# Reviewing a nanobody interface on a PilZ domain-containing protein

The target is a PilZ domain-containing protein from unclassified Elusimicrobiota.

Target sequence, numbered from 1 along the chain: MSPSRDKEYLPVSIRISMEESPFWGRIMAISPEKVELLSQFEFKKDKMLALEFELCGEKLEDIRGVVAAVLKDACGYFHYSLNLSDHNQQKALLEKILRLTAKT

Starting nanobody, numbered the same way: EVQLVESGGGLVQAGGSLRLFCAASGFNTDKEWSAWLRQAPGKRREWVALIFKDGSISYADSVKDRFTISRDNAKNTVSLQMNSLKPEDTAIYFCARFDFLLGVLWGQGTQVTVSS

Structure prediction before any mutation:
């Protein structure tokens, strides 16, 4: 089931340290425990990424995930699976996701 | 085929207890997030109990010390023990799991009605 192809892409700001300028990407899928990320920039497996994006009109900052998998596609874009492990961030994401599904 | 089926709901007097069960098929619960959600009349769906992937547990403040979530990995089931029930606990209760690509899966739900 792939219900929101035109709406599945969320622009995201990606930070690997507080001292560096952020990178850019697109969130392809999101749950409280995992994020699927597409980016032109290479991040190594096990790197911690801090994400900033907007969901349902609300900004979410410093959502931290660790690169669990990376695949480079034929066009040179990187597809990442990030694991989210912080329980407070997972609860916040769950609450946002439930607000989205509750409106339907 | 992934399915979640809730059971154990019913009518109970305030102060009473109920135990809800969630049978899962098409996936294992032992390495995944598990949750109980509820939706009261006129309100949005909310989480009440969570088991995180690492096995730690969290409860919503409104049910803390009254509800207990547990998981039986051998039977691939999750349950919710509800004690000291209040009329405010009246809701449809859903067993939920988060899918990697789509967010949230839940079953049809089971009705819990607490009479005063």
């Amino acid at each position: 089931m792939s219900p929101s192809r035109d709406k599945e892409y969320l622009p995201v700001s990606i930070r690997i340290s507080m001292e560096e300028s952020p990178f850019w990407g697109r969130i392809m899928a999101i749950s409280p425990e995992k994020v699927e990320l597409l980016s032109q920039f290479e991040f190594k497996k096990d790197k911690m990424l801090a994400l900033e994006f907007e969901l349902c009109g609300e900004k979410l900052e410093d959502i931290r995930g660790v690169v669990a998998a990376v695949l480079k596609d034929a066009c040179g874009y990187f597809h990442y699976s990030l694991n989210l492990s912080d329980h407070n961030q997972q609860k916040a994401l769950l609450e946002k996701i439930l607000r989205l599904t509750a409106k339907t | 085929e992934v399915q979640l089926v809730e059971s154990g709901g019913g009518l109970v007097q305030a102060g009473g207890s109920l135990r809800l069960f969630c049978a899962a098929s098409g996936f294992n619960t032992d390495k995944e997030w598990s949750a109980w959600l509820r939706q009261a009349p006129g309100k949005r769906r909310e989480w009440v109990a969570l088991i995180f992937k690492d096995g730690s547990i969290s409860y919503a403040d409104s049910v803390k010390d009254r509800f207990t979530i547990s998981r039986d990995n051998a039977k691939n089931t999750v349950s919710l023990q509800m004690n000291s029930l209040k009329p405010e606990d009246t809701a449809i209760y859903f067993c939920a799991r988060f899918d990697f690509l789509l967010g949230v899966l839940w079953g049809q739900g089971t009705q819990v009605t607490v009479s005063s």

Every structure and every effect on binding described here is computed by a structure prediction model, and none has been measured in a laboratory.

## CDR2, CDR3 and the target's E33 edge

Step 1 makes two swaps in the starting template, F52Y + F98M. The pair is predicted to be damaging, so the template stays as it is. In the template, the binder's F52, in CDR2, lies against the target's H87, Q90 and K91, while F98, in CDR3, covers the target's S31, P32 and L94. The variant has no placement reliable enough to compare. Y52 adds a polar group and M98 gives up an aromatic ring, and either change could plausibly weaken a greasy contact.

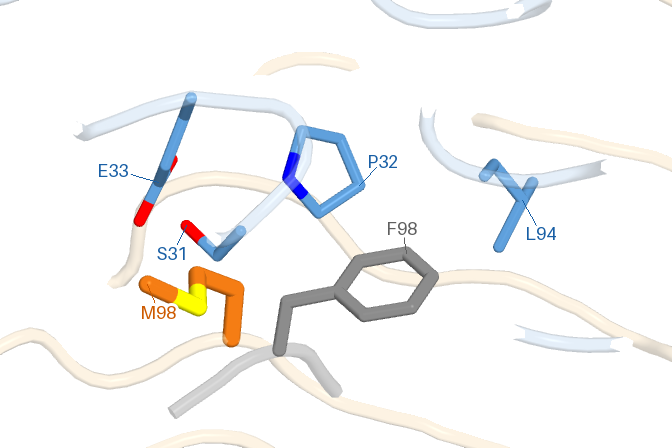
F98M with the old side chain in gray, the new one in orange and the target's S31, P32, E33 and L94 in blue, the variant laid onto the earlier pose. Throughout, dashed lines are the polar contacts of just the one model drawn; some don't hold up in repeat predictions, and the text doesn't count them.

Step 2 tries S58W + L102E on the same template. Predicted affinity falls, and neither swap is kept. The binder's S58, in CDR2, hydrogen-bonds to the target's K91; L102, in CDR3, only grazes the target's M1. The model does not settle on a dependable pose for the variant. W58 is far bulkier than serine and may not fit where S58 sat, but the new charge at E102 arrives with it, so the loss cannot be assigned.

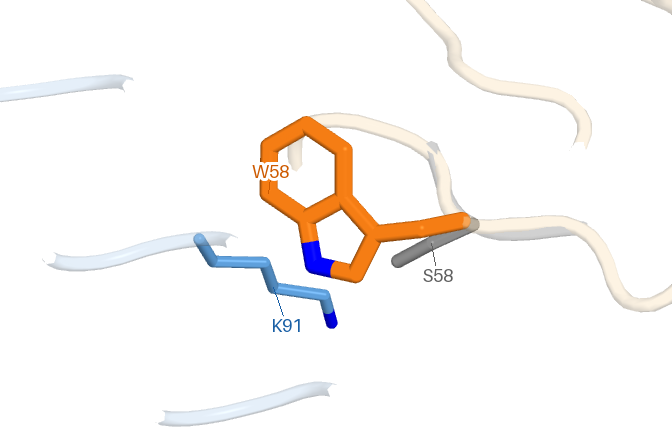
S58W beside the target's K91, with the variant laid onto the earlier design's pose.

Step 3 combines E32T + F100Q. This too is a predicted loss, and the template is unchanged. The binder's E32, in CDR1, sits near the target's E33, two negative charges close together. F100, in CDR3, rests on the target's K34 and E36. T32 removes the like charge, which should ease repulsion, while Q100 trades an aromatic ring for a polar chain. With no trustworthy pose to inspect, the contacts do not say which swap matters; any relief at the target's E33 is evidently not enough to rescue the pair.

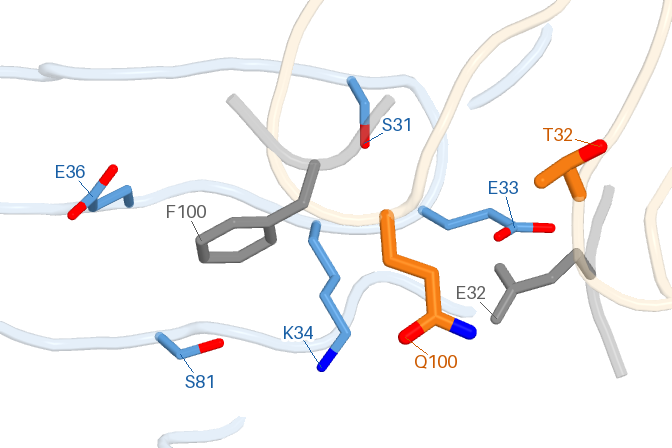
E32T and F100Q with the target's S31, E33, K34, E36 and S81.

Step 4 brings K53L + L102R. The pair is predicted to be tolerated, with affinity about level with the template, which is retained. The binder's K53, in CDR2, makes only slight contact with the target's E33. In the variant, L53 hydrogen-bonds to the target's E33 through its own backbone, a contact that does not depend on the leucine side chain. L102 has only a light touch on the target's M1, and R102 finds no lasting partner. Little is at stake at either position here, which probably explains the flat result.

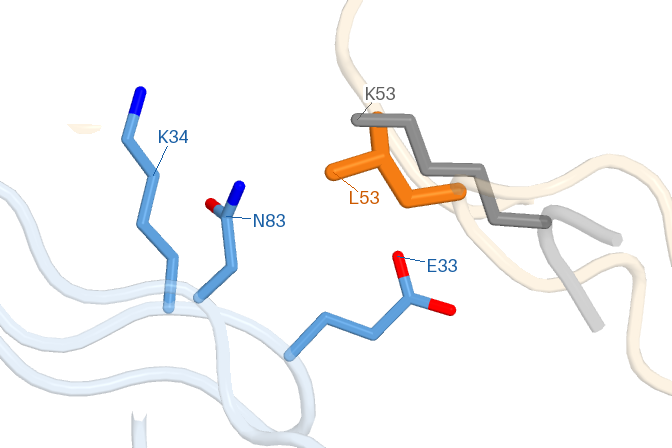
K53L with the target's E33, K34 and N83.

## The target's helix and strand faces

Step 5 pairs L50Y + S58T, both in CDR2. The swaps are predicted to be damaging together, and the template holds. The binder's L50 packs against the target's L94, and S58 hydrogen-bonds to the target's K91. The variant yields no firm pose. T58 is a modest change that keeps a hydroxyl, whereas Y50 puts a larger, more polar side chain where a compact greasy one met leucine. That mismatch may contribute, though the pair does not isolate it.

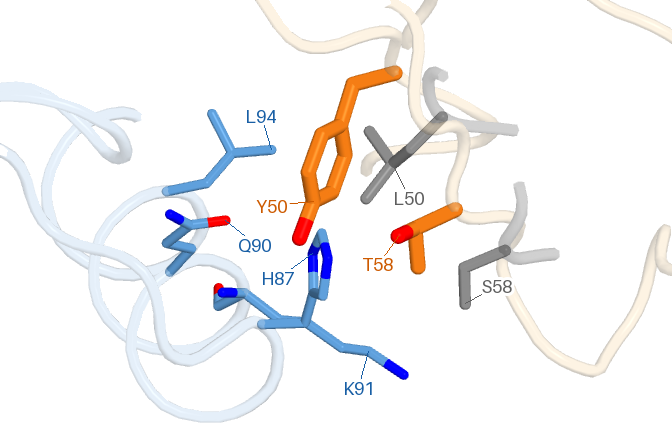
L50Y and S58T with the target's H87, Q90, K91 and L94.

Step 6 changes neighbors in CDR3, F100G + L101N. Predicted affinity is essentially unchanged, and the template carries on without them. F100 gives up its packing on the target's K34 and E36, and G100 merely brushes the target's A29 and S31. Position 101 has no steady contact before or after. The likely reading is that F100's packing contributes little in this template. It also cautions against blaming the loss in step 3 on F100Q alone, since E32T came with it.

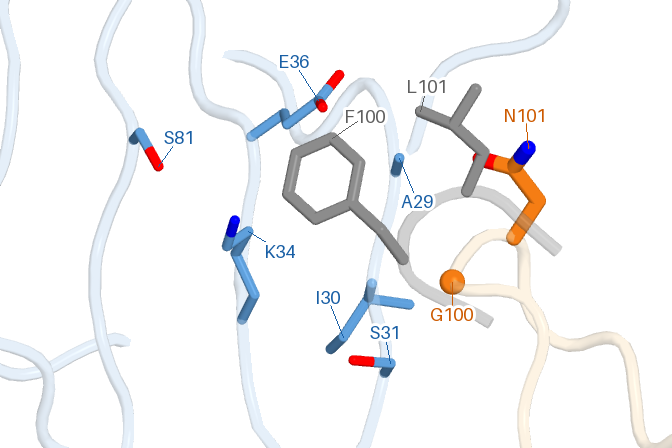
F100G and L101N with the target's A29, I30, S31, K34, E36 and S81.

Step 7 tests W33S + L102I. The outcome is a predicted loss, so both positions stay as they were. The binder's W33, in CDR1, packs on the target's P32 and L94, while L102 barely reaches the target's M1. L102I is a conservative exchange of one greasy side chain for another; W33S removes a large aromatic one. Still, the variant's pose is too uncertain to show what replaces the lost packing, and the contacts alone do not explain the result.

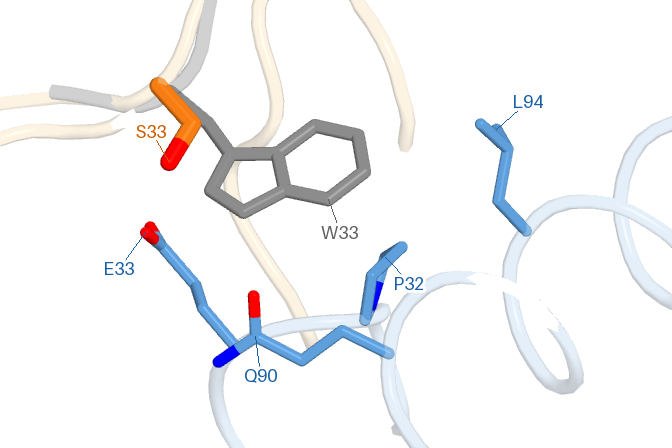
W33S near the target's P32, E33, Q90 and L94, with the variant laid onto the earlier pose.

Step 8 joins E32R + S56N. The pair is predicted to be disadvantageous, and the template remains in place. R32 would set a positive charge near the target's E33, where the binder's E32 offers a matching negative one. S56, in CDR2, hydrogen-bonds to the target's H87, and N56 keeps a polar side chain. On paper both swaps look reasonable. Without a settled pose, the contacts offer no explanation, and charge complementarity alone does not foretell the outcome.

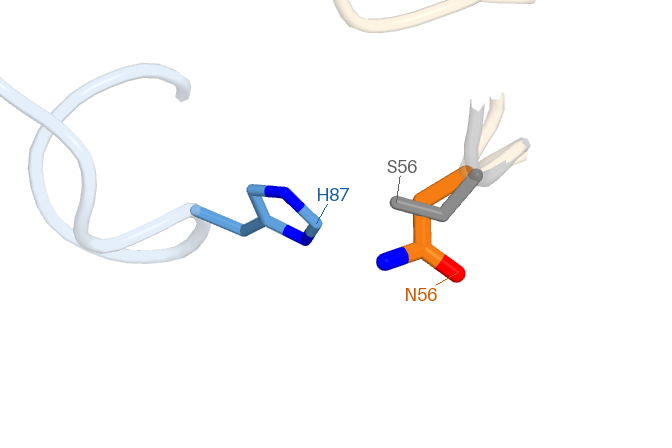
S56N beside the target's H87, with the variant laid onto the earlier design's pose.

## CDR2 along the target's H87, Q90 and K91

Step 9 returns to CDR2 with L50Y + F52T. Predicted affinity drops, and the template is kept. Here the binder's L50 meets the target's L94, and F52 spreads over the target's H87, Q90 and K91. No confident arrangement emerges for the variant. T52 is much smaller than phenylalanine and has no ring, so it probably cannot cover the same surface. L50Y now appears in two losing pairs, which makes it suspect without proving it harmful alone.

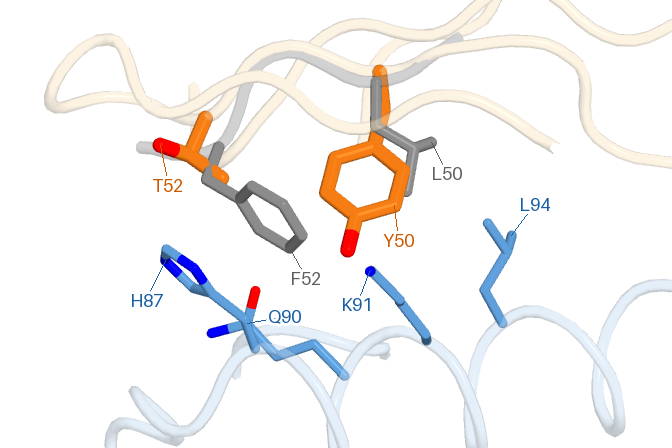
L50Y and F52T with the target's H87, Q90, K91 and L94, the variant laid onto the earlier pose.

Step 10 sets F52L + F100S into the template. The two are predicted to be damaging in combination, and neither goes forward. L52 stays greasy but lacks the aromatic ring that F52 lays on the target's H87, Q90 and K91. S100 is small and polar where F100 packs on the target's K34 and E36. The variant again lacks a reliable pose. Loss of aromatic surface at position 52 is a reasonable suspect, but S100 could also play a part.

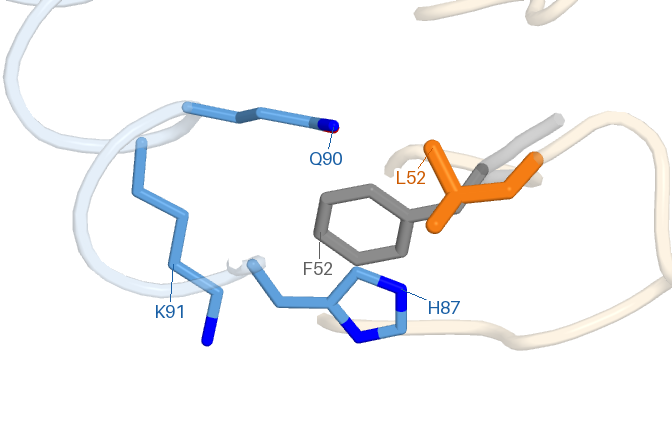
F52L with the target's H87, Q90 and K91, the variant laid onto the earlier design's pose.

Step 11 combines D54L + S58D, again in CDR2. This is a predicted loss, and the template does not move. The binder's D54 hydrogen-bonds to the target's H87, and S58 does the same with the target's K91. L54 cannot offer a polar side chain to H87. D58, by contrast, places a negative charge near a lysine, which sounds favorable. The variant's uncertain pose leaves the balance unresolved; losing polarity at position 54 is one possible cause.

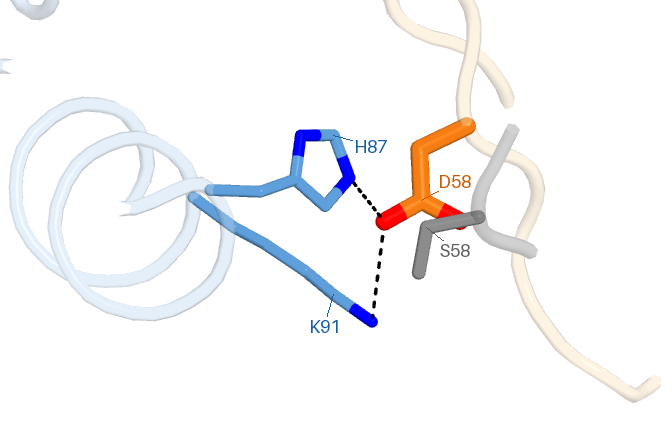
S58D with the target's H87 and K91.

Step 12 introduces S56R + L101Y. Predicted affinity rises by a large margin, and both swaps enter the template. S56 had one hydrogen bond to the target's H87; R56 hydrogen-bonds to H87 and Q90 and also packs on H87. Y101 makes only faint contact with the target's S4. The pose shifts as well: the binder's W33 and A35 now reach the target's L98 and F52 reaches L94, while W47 leaves L94, F52 leaves H87 and D54 loses its hydrogen bond to H87. Arginine's greater length plausibly lets it reach both polar partners, but the pair does not separate its effect from that of Y101.

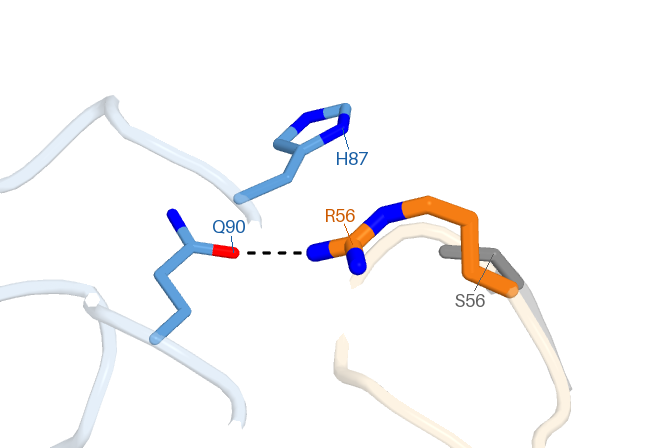
S56R with the target's H87 and Q90, the old binder laid onto the new pose.

## F98 and F100 beside the target's strands

Step 13, built on the updated template, makes F98V + F100P in CDR3. The pair is predicted to be severely damaging, and the template keeps both phenylalanines. In the shifted pose, F98 packs on the target's S31, and F100 covers the target's A29, S31, K34 and E36. The variant has no pose worth trusting. Two aromatic rings disappear at once, which likely strips away much of CDR3's contact surface, though the share owed to each remains unknown.

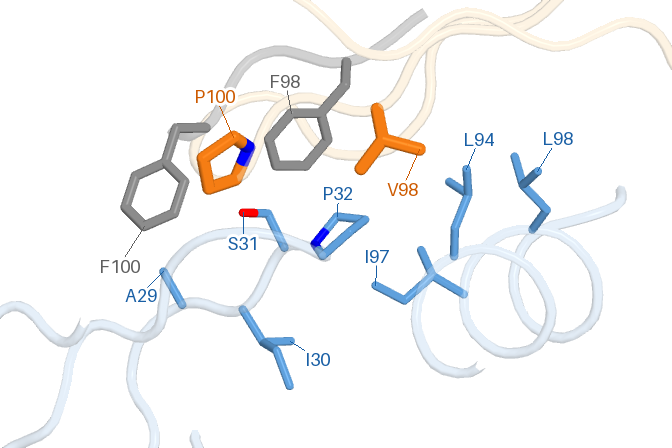
F98V and F100P with the target's A29, I30, S31, P32, L94, I97 and L98.

Step 14 pairs R56I + F98V. Predicted affinity falls, and R56 and F98 remain. I56 still packs on the target's H87 but drops the hydrogen bonds to H87 and Q90. V98 moves from the target's S31 to its E33. The pose shifts again: W33 gains packing on the target's E33 and a hydrogen bond to Q90, and W47 regains L94, but W33 and A35 lose L98 and F52 loses L94. Isoleucine's lack of polarity probably costs something at H87 and Q90, with V98 a possible accomplice.

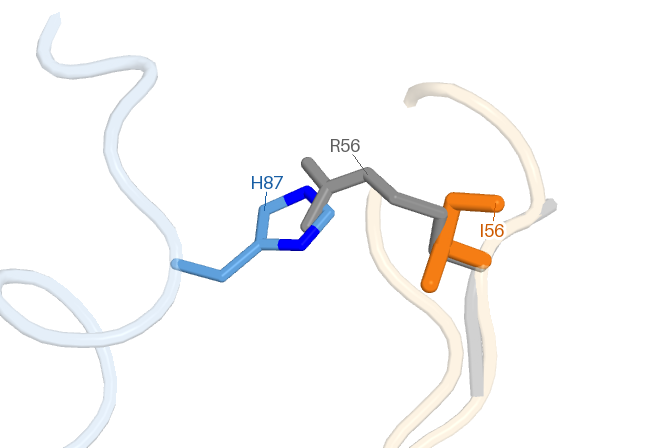
R56I beside the target's H87, with the old binder laid onto the new pose.

## The target's E33, K91 and E36

Step 15 makes W33D + S58Y. The combination is predicted to be advantageous, a plain gain, and both swaps join the template. W33 gives up its packing on the target's P32, L94 and L98, and D33 instead sits near the target's E33 with the same charge. Y58 replaces a hydrogen bond to the target's K91 with packing on it. Elsewhere, F98 gains the target's I30, P32 and I97, A35 and L37 lose L98, and E32 no longer crowds E33. The smaller D33 may leave room for F98 to settle, but the gain belongs to the pair.

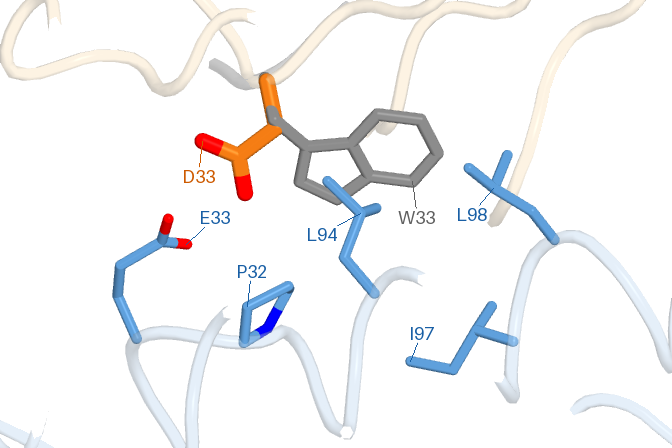
W33D with the target's P32, E33, L94, I97 and L98.

Step 16 tries R56I + Y101L. The result is a predicted loss, and the template retains R56 and Y101. R56 packs on the target's H87 and hydrogen-bonds to Q90; I56 keeps only the packing. Y101, which now packs on and hydrogen-bonds to the target's E36, becomes L101 with no steady contact. F52 picks up the target's P32, evidently too little to compensate. Both swaps discard polar groups that had partners, which likely explains the direction, if not each one's share.

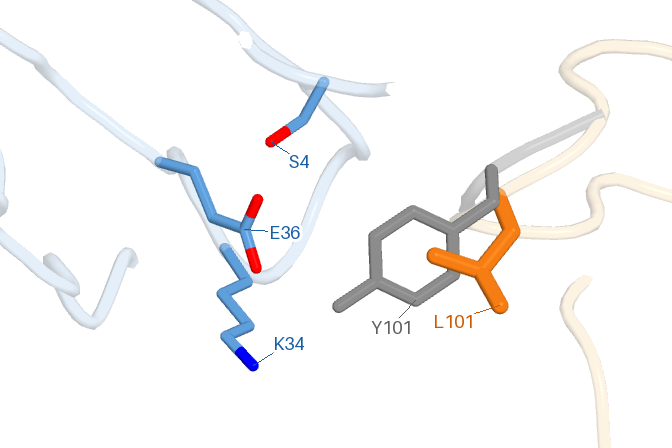
Y101L with the target's S4, K34 and E36.

Step 17 proposes D33Y + F98Y. The pair is predicted to be damaging, so D33 and F98 stay. The contacts suggest the opposite: Y33 packs on the target's P32, E33 and L94 and hydrogen-bonds to E33, the binder's K53 gains a salt bridge with E33, and Y98 keeps F98's packing while its side chain hydrogen-bonds to the backbone of the target's I30. More contacts do not mean a better prediction. One possible cost is Y98's added polarity against a largely greasy patch.

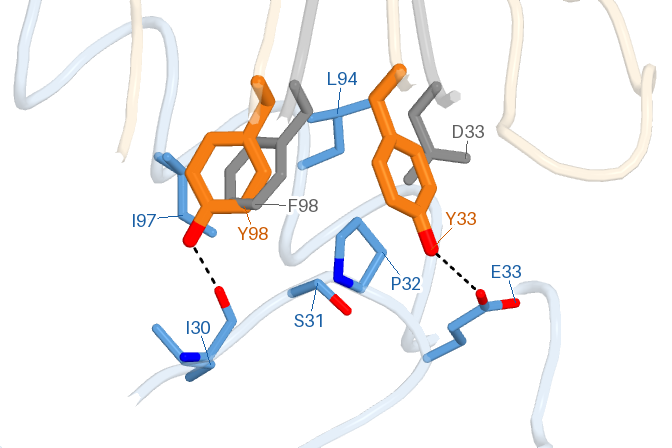
D33Y and F98Y with the target's I30, S31, P32, E33, L94 and I97.

Step 18 combines Y58D + V104W. Predicted affinity falls sharply, and the template is left alone. D58 still packs on the target's K91 and adds a salt bridge to it. V104, in CDR3, had only light contact with the target's I97, L98 and T101, whereas W104 packs on L94, I97 and L98. Meanwhile F98 loses the target's P32 and I97, W47 loses its hydrogen bond to E95, and A35 gains L98. The bulky W104 may displace F98, but the paired swap at position 58 leaves that unproven.

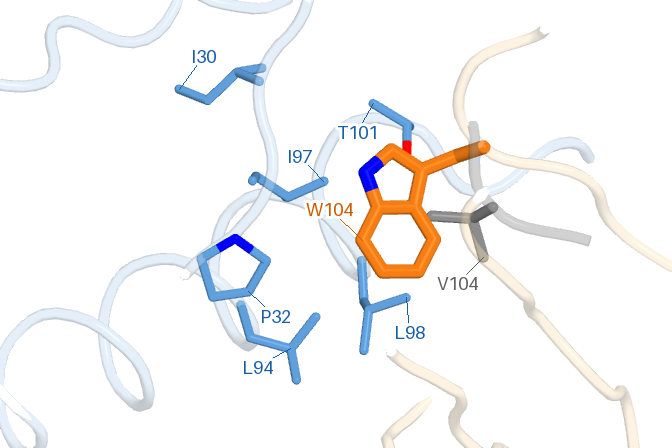
V104W with the target's I30, P32, L94, I97, L98 and T101.

## The final template and what the target favors

The best design is the template from step 15, carrying W33D, S56R, S58Y and L101Y, with a large predicted gain over the start.

Final nanobody: EVQLVESGGGLVQAGGSLRLFCAASGFNTDKEDSAWLRQAPGKRREWVALIFKDGRIYYADSVKDRFTISRDNAKNTVSLQMNSLKPEDTAIYFCARFDFYLGVLWGQGTQVTVSS

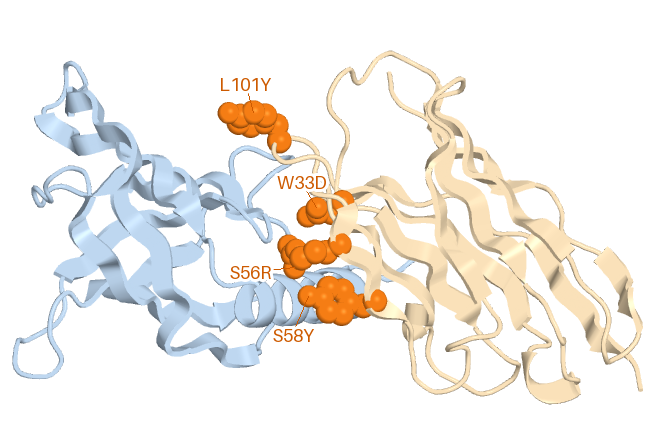
The whole final complex, with the target in pale blue, the binder in pale orange and the side chains that differ from the start as orange spheres.

The predictions favor a binder that lays greasy and aromatic side chains over the target's helix and strands, with polar groups at the rim. In CDR2, L50 meets the target's L94 and F52 covers Q90, K91 and L94. Every swap tried at either position belongs to a losing pair, so a compact greasy residue at 50 and phenylalanine at 52 are the safer choices.

Position 56 favors a long, polar, positively charged side chain that can engage the target's H87 and Q90. Arginine arrives in a strongly improved pair, and isoleucine twice appears in losing ones. At 58, tyrosine against the target's K91 is part of the best design; aspartate fares badly in both of its pairings, even with a salt bridge modelled.

In CDR3, F98 fits the target's I30, S31, P32 and I97, and methionine, valine and tyrosine all come with losses. F100 is less clear: glycine is tolerated in the starting template, yet other replacements accompany losses. Tyrosine at 101 suits the target's E36. The framework's W47 and W106 anchor the far end of the helix, but no swap tests them.

Position 33 is a caution. Aspartate belongs to the best design despite its like charge near the target's E33, so its own contribution is uncertain. The predictions advise against crowding F98 with bulk at 104, and against judging a swap by its number of contacts or by charge pairing alone. Testing the paired swaps singly would show which of these preferences hold.